Engineer: A phenylalanine sits on a strand near the start of our target, a PRC-barrel domain containing protein from Methanosarcina sp., and a 94-residue minibinder is modelled against it.

Target: MSKEFARNLFNKQVMATDGTEIGTLSNIVVEIKGGSIIDMLVAPNPNFDTSKYRKANNFILIPFDSVSAIKDYIIIDKMKARA

Starting binder: DKLLEKIEKLLKANEKIPVKATLTKSVFKDENGNDEVTLTLKMEKEGEIEITEEIMDIMEELQKKVLNLIGEAEPDLDTVIIDLESNFFMVESN

The predicted pose of the binder on its target:
């Protein structure tokens, strides 16, 4: 577990553990009490089926709990990410 | 508007790190089509500052204080959006 600047996450690609390309990270949602990351606002790729995800305008909300790795890509577990 | 003034006073009182904050009203449609209003916070350090462990601790404390001010001014909000171009906001990675 490490701390990093939020800007280091800017514009990273989001991908599932099964290799599915999901979209591009836009912003994050944090809880006011404690400052913990709750959700990621992801701009989905045009081909990605968003029907099972929470939405906000043109973004999908992916819970930060679904992240398994953050490297060049943000890697998520689709079963944890679905609504 | 008074919230931003409070935040700016808090940040200016910190003489070690020059930081500015921007708040933007954000309106989103939820799953039911209702408008939901929240805030997007952007925090930027001004100038070139060496990032030491001491500076990182100060940054974490300042961001907590800013979030607390938001929570006091907007008691109905549980969350805020962080603009990822913020070079002064720190998060934990897994």
């Amino acid at each position: 577990m490490s701390k990093e600047f939020a800007r280091n996450l800017f514009n990273k690609q989001v991908m599932a553990t099964d290799g599915t390309e999901i979209g591009t990270l836009s912003n994050i949602v944090v809880e006011i009490k404690g400052g913990s990351i709750i959700d990621m606002l992801v701009a989905p790729n045009p081909n990605f089926d968003t029907s099972k995800y929470r939405k906000a305008n043109n973004f999908i909300l992916i819970p930060f709990d679904s992240v398994s790795a953050i490297k060049d890509y943000i890697i998520i577990d689709k079963m944890k990410a679905r609504a | 508007d008074k919230l931003l003034e409070k935040i700016e006073k808090l940040l200016k009182a910190n003489e070690k790190i020059p930081v500015k904050a921007t708040l933007t009203k954000s309106v989103f449609k939820d799953e039911n089509g209702n408008d939901e209003v929240t805030l997007t916070l952007k925090m930027e350090k001004e100038g070139e500052i060496e990032i030491t462990e001491e500076i990182m601790d100060i940054m974490e404390e300042l961001q907590k204080k800013v979030l607390n001010l938001i929570g006091e001014a907007e008691p109905d909000l549980d969350t805020v959006i962080i603009d990822l171009e913020s070079n002064f906001f720190m998060v934990e990675s897994n």

How do they meet?

Analyst: That residue is target Phe5, touched by binder Ile51, Met59 and Met90. The binder's third strand pairs with the backbone of target Ile28 and Val30, and its fourth with target Ser2, Glu4 and Ala6. All structures and binding changes here are computed, with none confirmed by measurement. Residues are the binder's unless marked as the target's.

Engineer: Does the first step, Glu60→Trp, Leu84→Gln and Met90→Leu, gain or lose affinity?

Analyst: It gains predicted affinity, and all three carry forward. Trp60, on the second helix, still lies against target Lys3 but gives up the salt bridge. Loop residue Gln84 trades broad, largely hydrophobic packing for a hydrogen bond to target Ser26's backbone, retaining target Phe10. Leu90 keeps target Phe5 and shifts from target Lys3 to Glu4. No single mutation can take the credit.

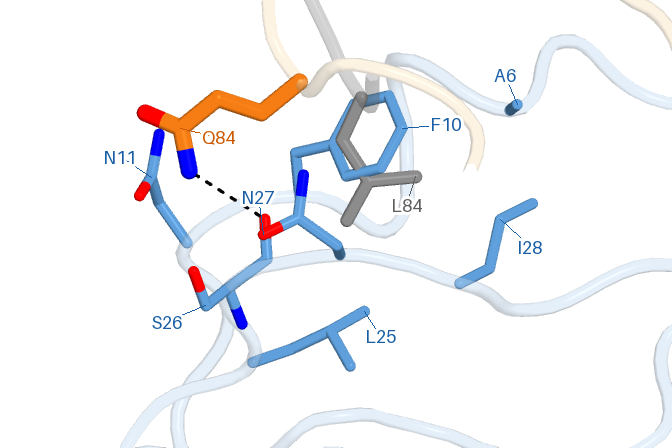
Leu84→Gln near target Phe10, Ser26 and Asn27, with the old side chain gray, the new orange and target residues blue. Only one of the repeated predictions is pictured each time, with dashes for its possible hydrogen bonds; the description keeps to bonds found in a majority of the models.

Engineer: Is binding preserved with Phe28→Leu, Met59→Arg and Leu90→Glu?

Analyst: No, predicted binding is reduced, so they are dropped. Leu28 loses target Asn57, while Arg59 still touches target Phe5. Glu90 leaves that ring for target Lys3, plausibly because a carboxylate makes a poor cover for an aromatic surface.

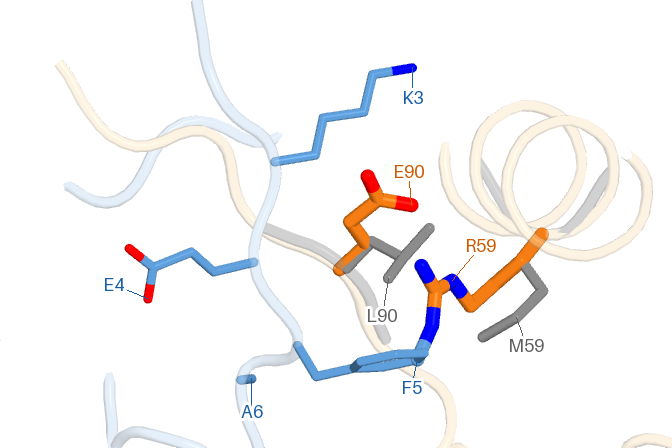
Leu90→Glu and Met59→Arg beside target Lys3, Glu4 and Phe5.

Engineer: Does the variant with Phe28→Leu, Glu31→Tyr and Asp78→Ala outperform the best design so far?

Analyst: No, it is predicted to be on par and is not kept. Leu28 and Lys29 let go of target Asn57, while Tyr31 settles against target Arg54 and Ala83, perhaps compensating. Ala78 retains the backbone hydrogen bond to target Ile32, which needs no particular side chain.

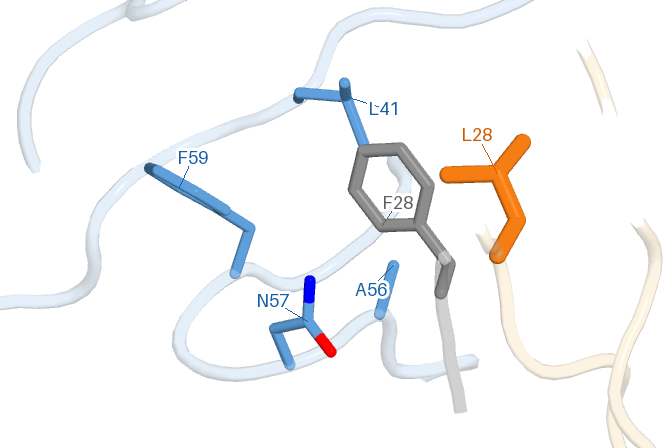
Phe28→Leu near target Leu41, Ala56 and Asn57.

Engineer: Do Phe28→Ile and Lys29→Ala strengthen the hold?

Analyst: No, modelled binding stays roughly where it is, and neither is adopted. Both first-strand positions lose target Asn57, though Ile28 keeps target Ala56. That suggests the contacts with this asparagine are dispensable.

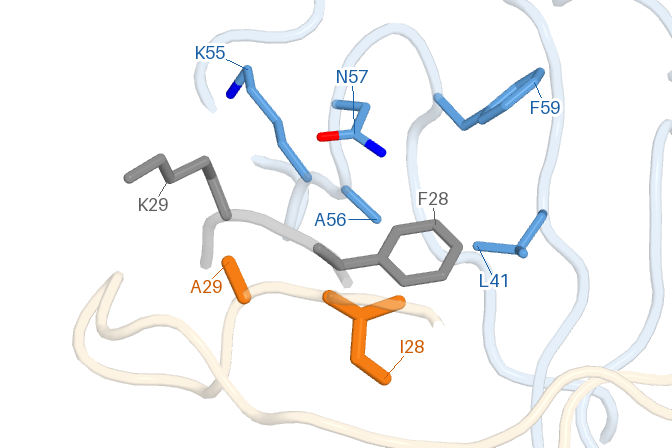
Phe28→Ile and Lys29→Ala beside target Lys55, Ala56 and Asn57.

Engineer: What happens to affinity with Asp78→Ser, Asn87→Tyr and Leu90→Ala?

Analyst: It is predicted to fall, so the design stays unchanged. Ser78 keeps its backbone bond, and Tyr87 adds target Phe5 to its contact with target Arg7. Ala90 pairs with target Glu4 and touches target Ile37 but leaves the phenylalanine. Tyrosine may not replace the cover that leucine provides.

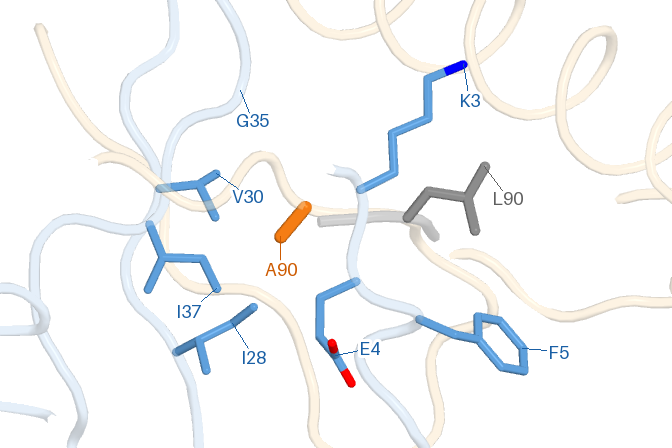
Leu90→Ala with target Glu4, Phe5 and Ile37.

Engineer: Does binding hold up under Asp78→Glu, Ile82→Ala and Glu92→Asp?

Analyst: No, computed binding drops sharply, and the set is discarded. Ile82, on the third strand, reaches target Phe10, Ile28 and Val30, whereas alanine reaches only the isoleucine. Lost hydrophobic packing is the likeliest cause, since Glu78 keeps its backbone bond and position 92 is marginal either way.

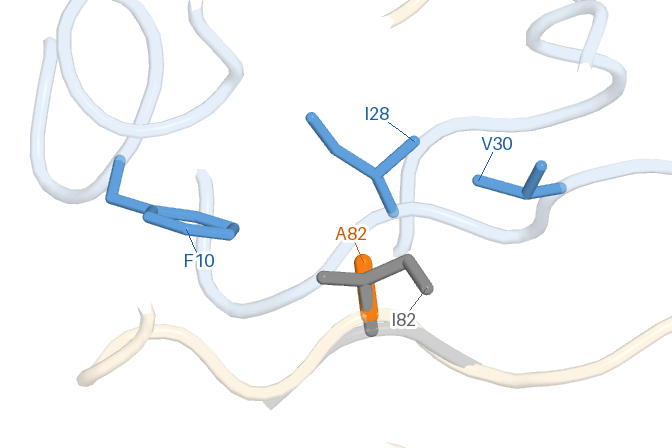
Ile82→Ala against target Phe10, Ile28 and Val30.

Engineer: Is it fair to say Phe28→Ala, Asp78→Asn and Leu90→Lys beat the best design so far?

Analyst: No, they are predicted to do far worse and are left out. Asn78 keeps the backbone bond, but Ala28 loses target Ala56 and Asn57, and Lys90 leaves target Glu4 and Phe5, only grazing target Lys3. Removing two hydrophobic side chains together may explain the size of the loss.

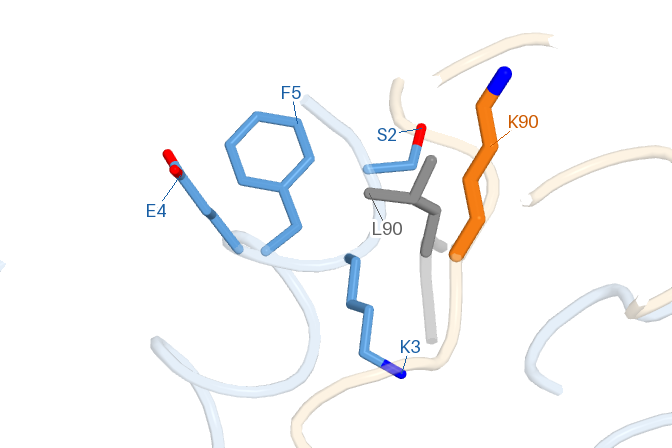
Leu90→Lys near target Lys3, Glu4 and Phe5.

Engineer: Do Val80→Pro, Ser86→Pro and Phe89→Tyr tighten binding?

Analyst: No, it is expected to be far weaker, so none stays. The variant cannot be placed reliably, leaving its contacts unknown. Val80 ordinarily pairs with target Val30's backbone, and proline lacks an amide hydrogen, so disrupted strand pairing is a reasonable guess.

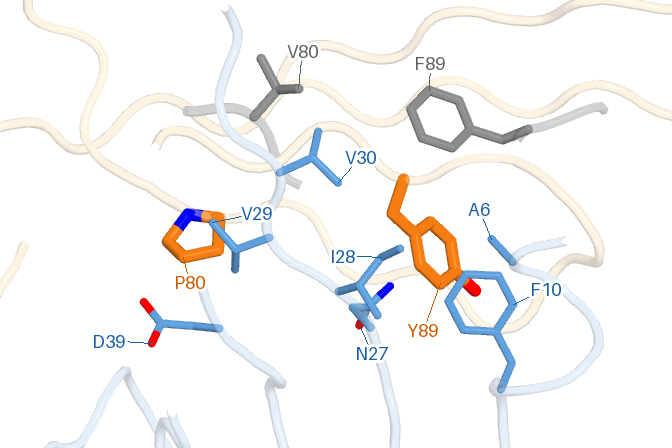
Phe89→Tyr and Val80→Pro laid onto the earlier design's pose, near target Ala6, Ile28 and Val30.

Engineer: Is affinity gained or lost with Asp78→Lys and Ile81→Val?

Analyst: Gained, by prediction, and both join the best design so far. Lys78 keeps the backbone bond to target Ile32. The smaller Val81 retains target Asn27 but releases target Leu41. Elsewhere, Glu31 engages target Arg54 and Lys55, which may help; the mutated residues' own contacts do not explain the gain.

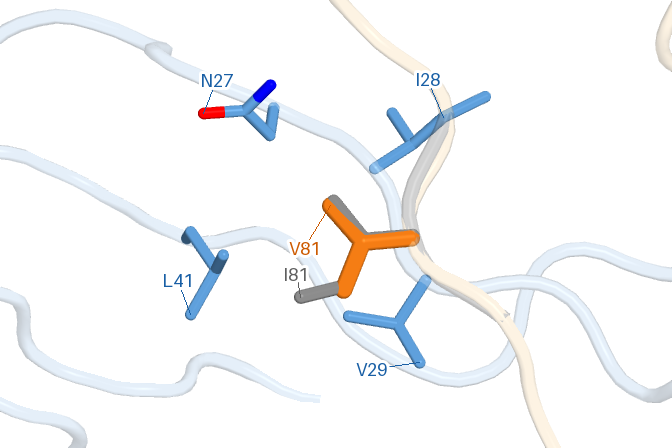
Ile81→Val beside target Asn27, Val29 and Leu41.

Engineer: Is binding preserved with Val27→Lys, Glu36→Ile and Gly47→Ser?

Analyst: Preserved and improved in the prediction, so all three carry forward. Position 27 only brushes target Asn57 before and after, and the other two make no lasting target contact. Phe28 regains that asparagine, but the contacts offer no clear explanation.

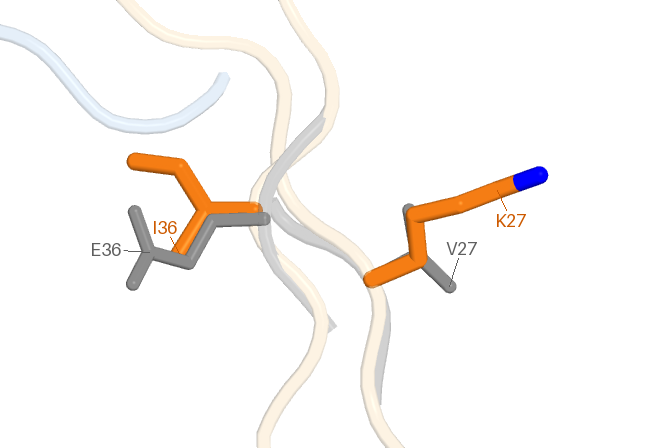
Val27→Lys and Glu36→Ile, with no target residue close enough to draw.

Engineer: Do Gln84→Glu and Glu92→Ile outperform that design?

Analyst: No, predicted performance is level, and they are set aside. Glu84 keeps target Phe10 and moves its hydrogen bond from target Ser26 to Asn27. Ile92 picks up target Met1, while Ser93 loses its backbone pairing with target Ser2. These exchanges may cancel.

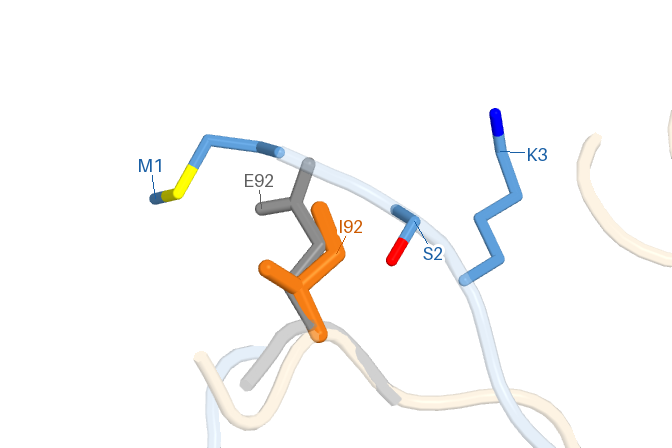
Glu92→Ile near target Met1, Ser2 and Lys3.

Engineer: Do Ile51→Leu, Trp60→Glu and Leu90→Val strengthen the grip?

Analyst: No, modelled binding gets much weaker, so they are dropped. Leu51 still meets target Phe5, and Glu60 restores the salt bridge to target Lys3. Val90 keeps target Phe5 but loses target Glu4. Tryptophan's broad face or leucine's reach may matter more than an exposed charge pair.

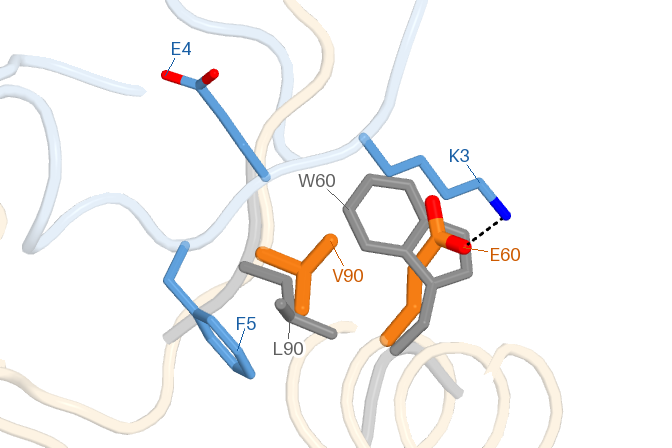
Leu90→Val and Trp60→Glu with target Lys3, Glu4 and Phe5.

Engineer: Which way does affinity move with Leu67→Trp and Leu90→Arg?

Analyst: Steeply down in the prediction, and neither is kept. Trp67, on the second helix, extends from target Ile32 to Val30 and Gly35. However, Arg90 leaves target Phe5 and puts positive charge beside target Lys3, which Trp60 no longer touches. Repulsion and lost packing probably outweigh the additions.

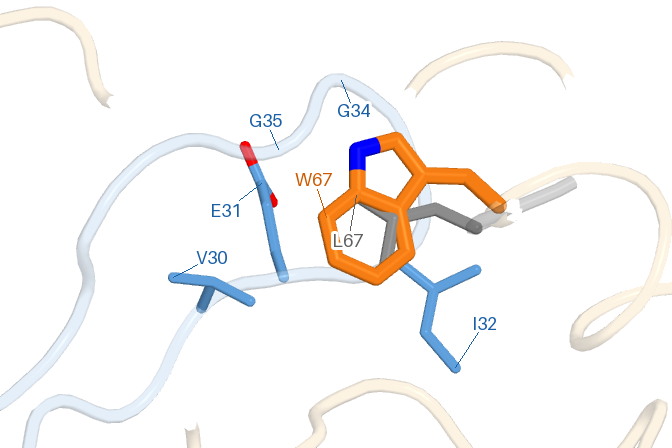
Leu67→Trp near target Val30, Ile32 and Gly35.

Engineer: Is binding maintained with Trp60→Glu, Val81→Ile and Gln84→Leu?

Analyst: No, it is predicted to decline, so these reversions are not adopted. Glu60 recovers its salt bridge, Ile81 regains target Leu41, and Leu84 again spreads over target Ala6, Leu9, Leu25 and Ile28. Meanwhile Leu67, Ile82 and Phe89 each lose a contact, so richer local packing may come at a cost elsewhere.

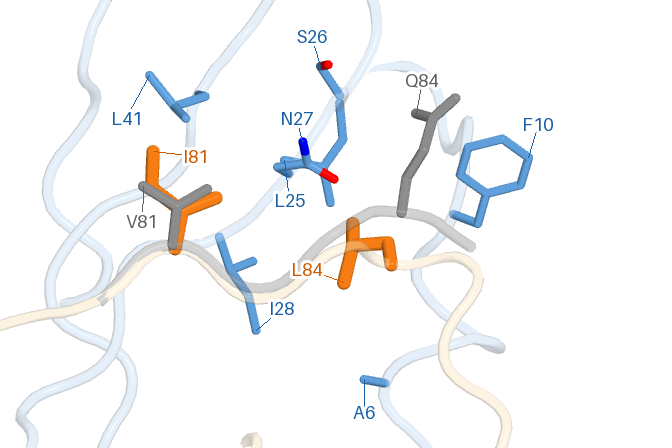
Gln84→Leu and Val81→Ile among target Phe10, Asn27, Ile28 and Leu41.

Engineer: Would Glu31→Ala, Gln84→Glu and Asn87→Arg surpass the best design so far?

Analyst: No, predicted binding falls far short, and they are discarded. Ala31 loses target Arg54 and the hydrogen bond to target Lys55, while Arg87 brings like charge to target Arg7. Glu84 bonds to target Asn27 as it does in the earlier neutral step, making the other two likelier causes.

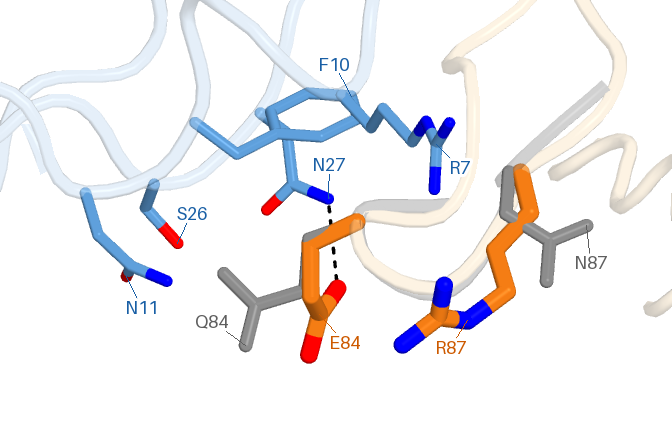
Gln84→Glu and Asn87→Arg near target Arg7, Phe10 and Asn27.

Engineer: Do Phe88→Tyr and Phe89→Tyr strengthen binding?

Analyst: No, computed binding weakens, and both phenylalanines stay. Tyr88 comes away from target Phe5. Tyr89 keeps its strand pairing and adds a hydrogen bond to target Gly35's backbone, which may not repay the lost packing or the cost of taking a hydroxyl out of water.

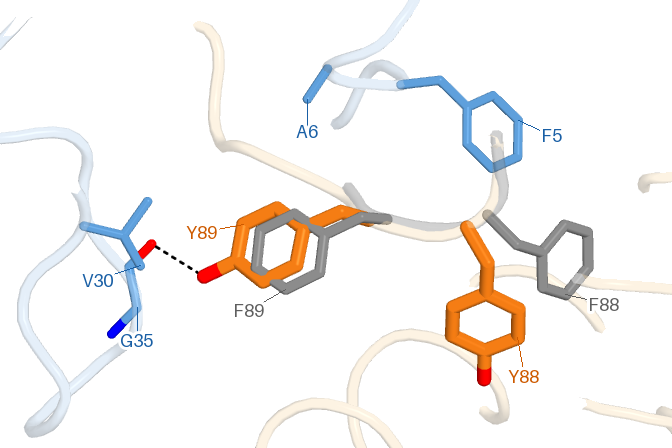
Phe89→Tyr and Phe88→Tyr beside target Phe5, Ala6, Val30 and Gly35.

Engineer: Do Thr79→Trp and Asp83→Trp raise or lower affinity?

Analyst: They lower predicted affinity greatly and are left out. Trp79 keeps target Val29 but swaps target Val30 for Ile38. Trp83 moves onto target Asn27, while Ile82 loses its hydrogen bond there. The bulky rings may crowd the paired strands.

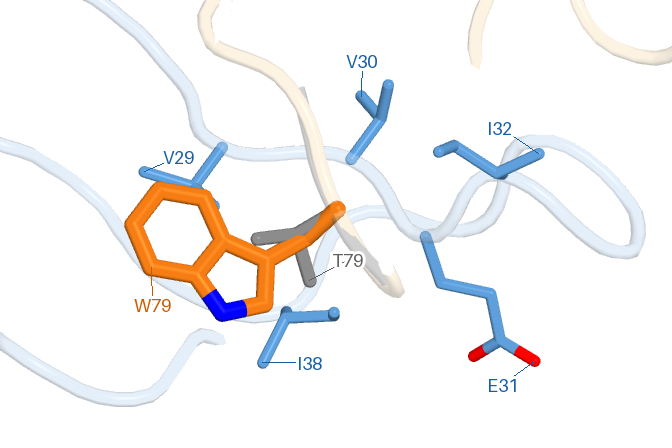
Thr79→Trp near target Val29, Val30 and Ile38.

Engineer: Is binding preserved with Asp83→Ile and Phe89→Glu?

Analyst: No, it is predicted to be much reduced, so neither stays. Position 83 remains peripheral, but Glu89 loses both the backbone bond to target Ala6 and the packing against target Val30. The binder shifts, and Glu31 loses target Arg54 and Lys55. A charge seems ill suited to the nonpolar patch around position 89.

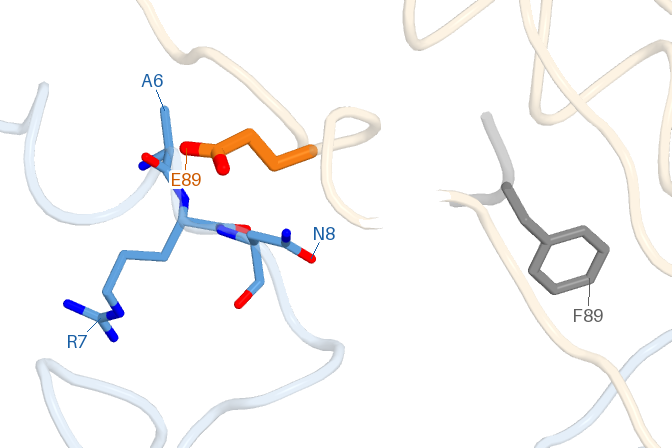
Phe89→Glu near target Ala6, Arg7 and Asn8, with the old binder laid onto the new pose.

Engineer: Do Phe28→His, Lys29→Glu and Phe89→Met outperform the best design so far?

Analyst: No, they underperform by a wide predicted margin and are dropped. His28 gives up target Leu41 and Ala56, Glu29 loses its bonds to target Asn57, and Glu31 disengages too. Met89 keeps its backbone bond but misses target Val30. Either region could account for the loss.

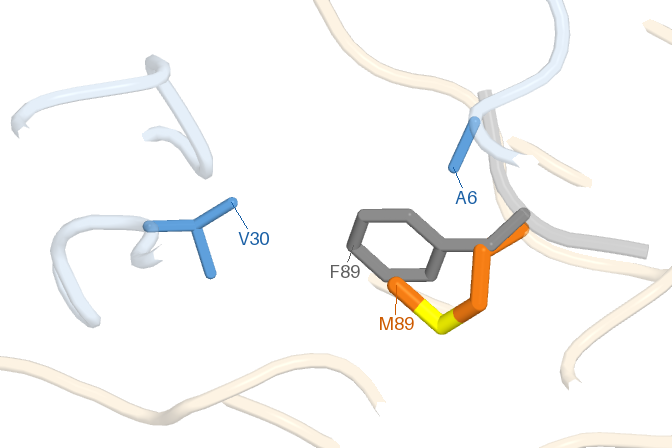
Phe89→Met beside target Ala6 and Val30.

Engineer: Which design is best overall?

Analyst: The one carrying Val27→Lys, Glu36→Ile, Gly47→Ser, Glu60→Trp, Asp78→Lys, Ile81→Val, Leu84→Gln and Met90→Leu. It is predicted to bind far better than the start, with a confidently modelled interface.

Its sequence: DKLLEKIEKLLKANEKIPVKATLTKSKFKDENGNDIVTLTLKMEKESEIEITEEIMDIMWELQKKVLNLIGEAEPDLKTVVIDQESNFFLVESN

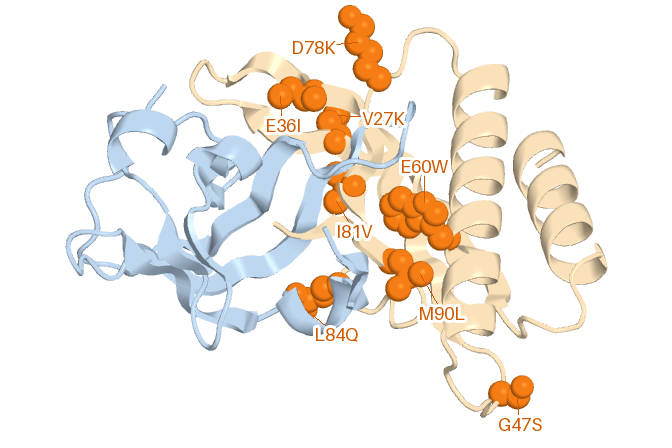
The final complex, target pale blue and binder pale orange, with side chains that differ from the start as orange spheres.

Engineer: What does this target want from a binder?

Analyst: The predictions favor two paired strands: Val80 and Ile82 along target Val30 and Ile28, and Phe89, Val91 and Ser93 along target Ala6, Glu4 and Ser2. They also favor substantial hydrophobic side chains, with Ile82 and Phe89 against target Val30, and Phe88 and Leu90 against target Phe5. Every step replacing one of those four fares worse, though always with other mutations, so individual roles remain inferences.

Around that core, the favored combination has Trp60 against target Lys3, a small Val81, a polar residue at 84, and Glu31 beside target Arg54 and Lys55. Position 78 bonds through its backbone, and 28 appears to accept several large hydrophobic residues. The predictions argue against proline or tryptophan in the third strand, shrinking 82 or 90, charge at 89 or 90, and arginine beside target Lys3 or Arg7.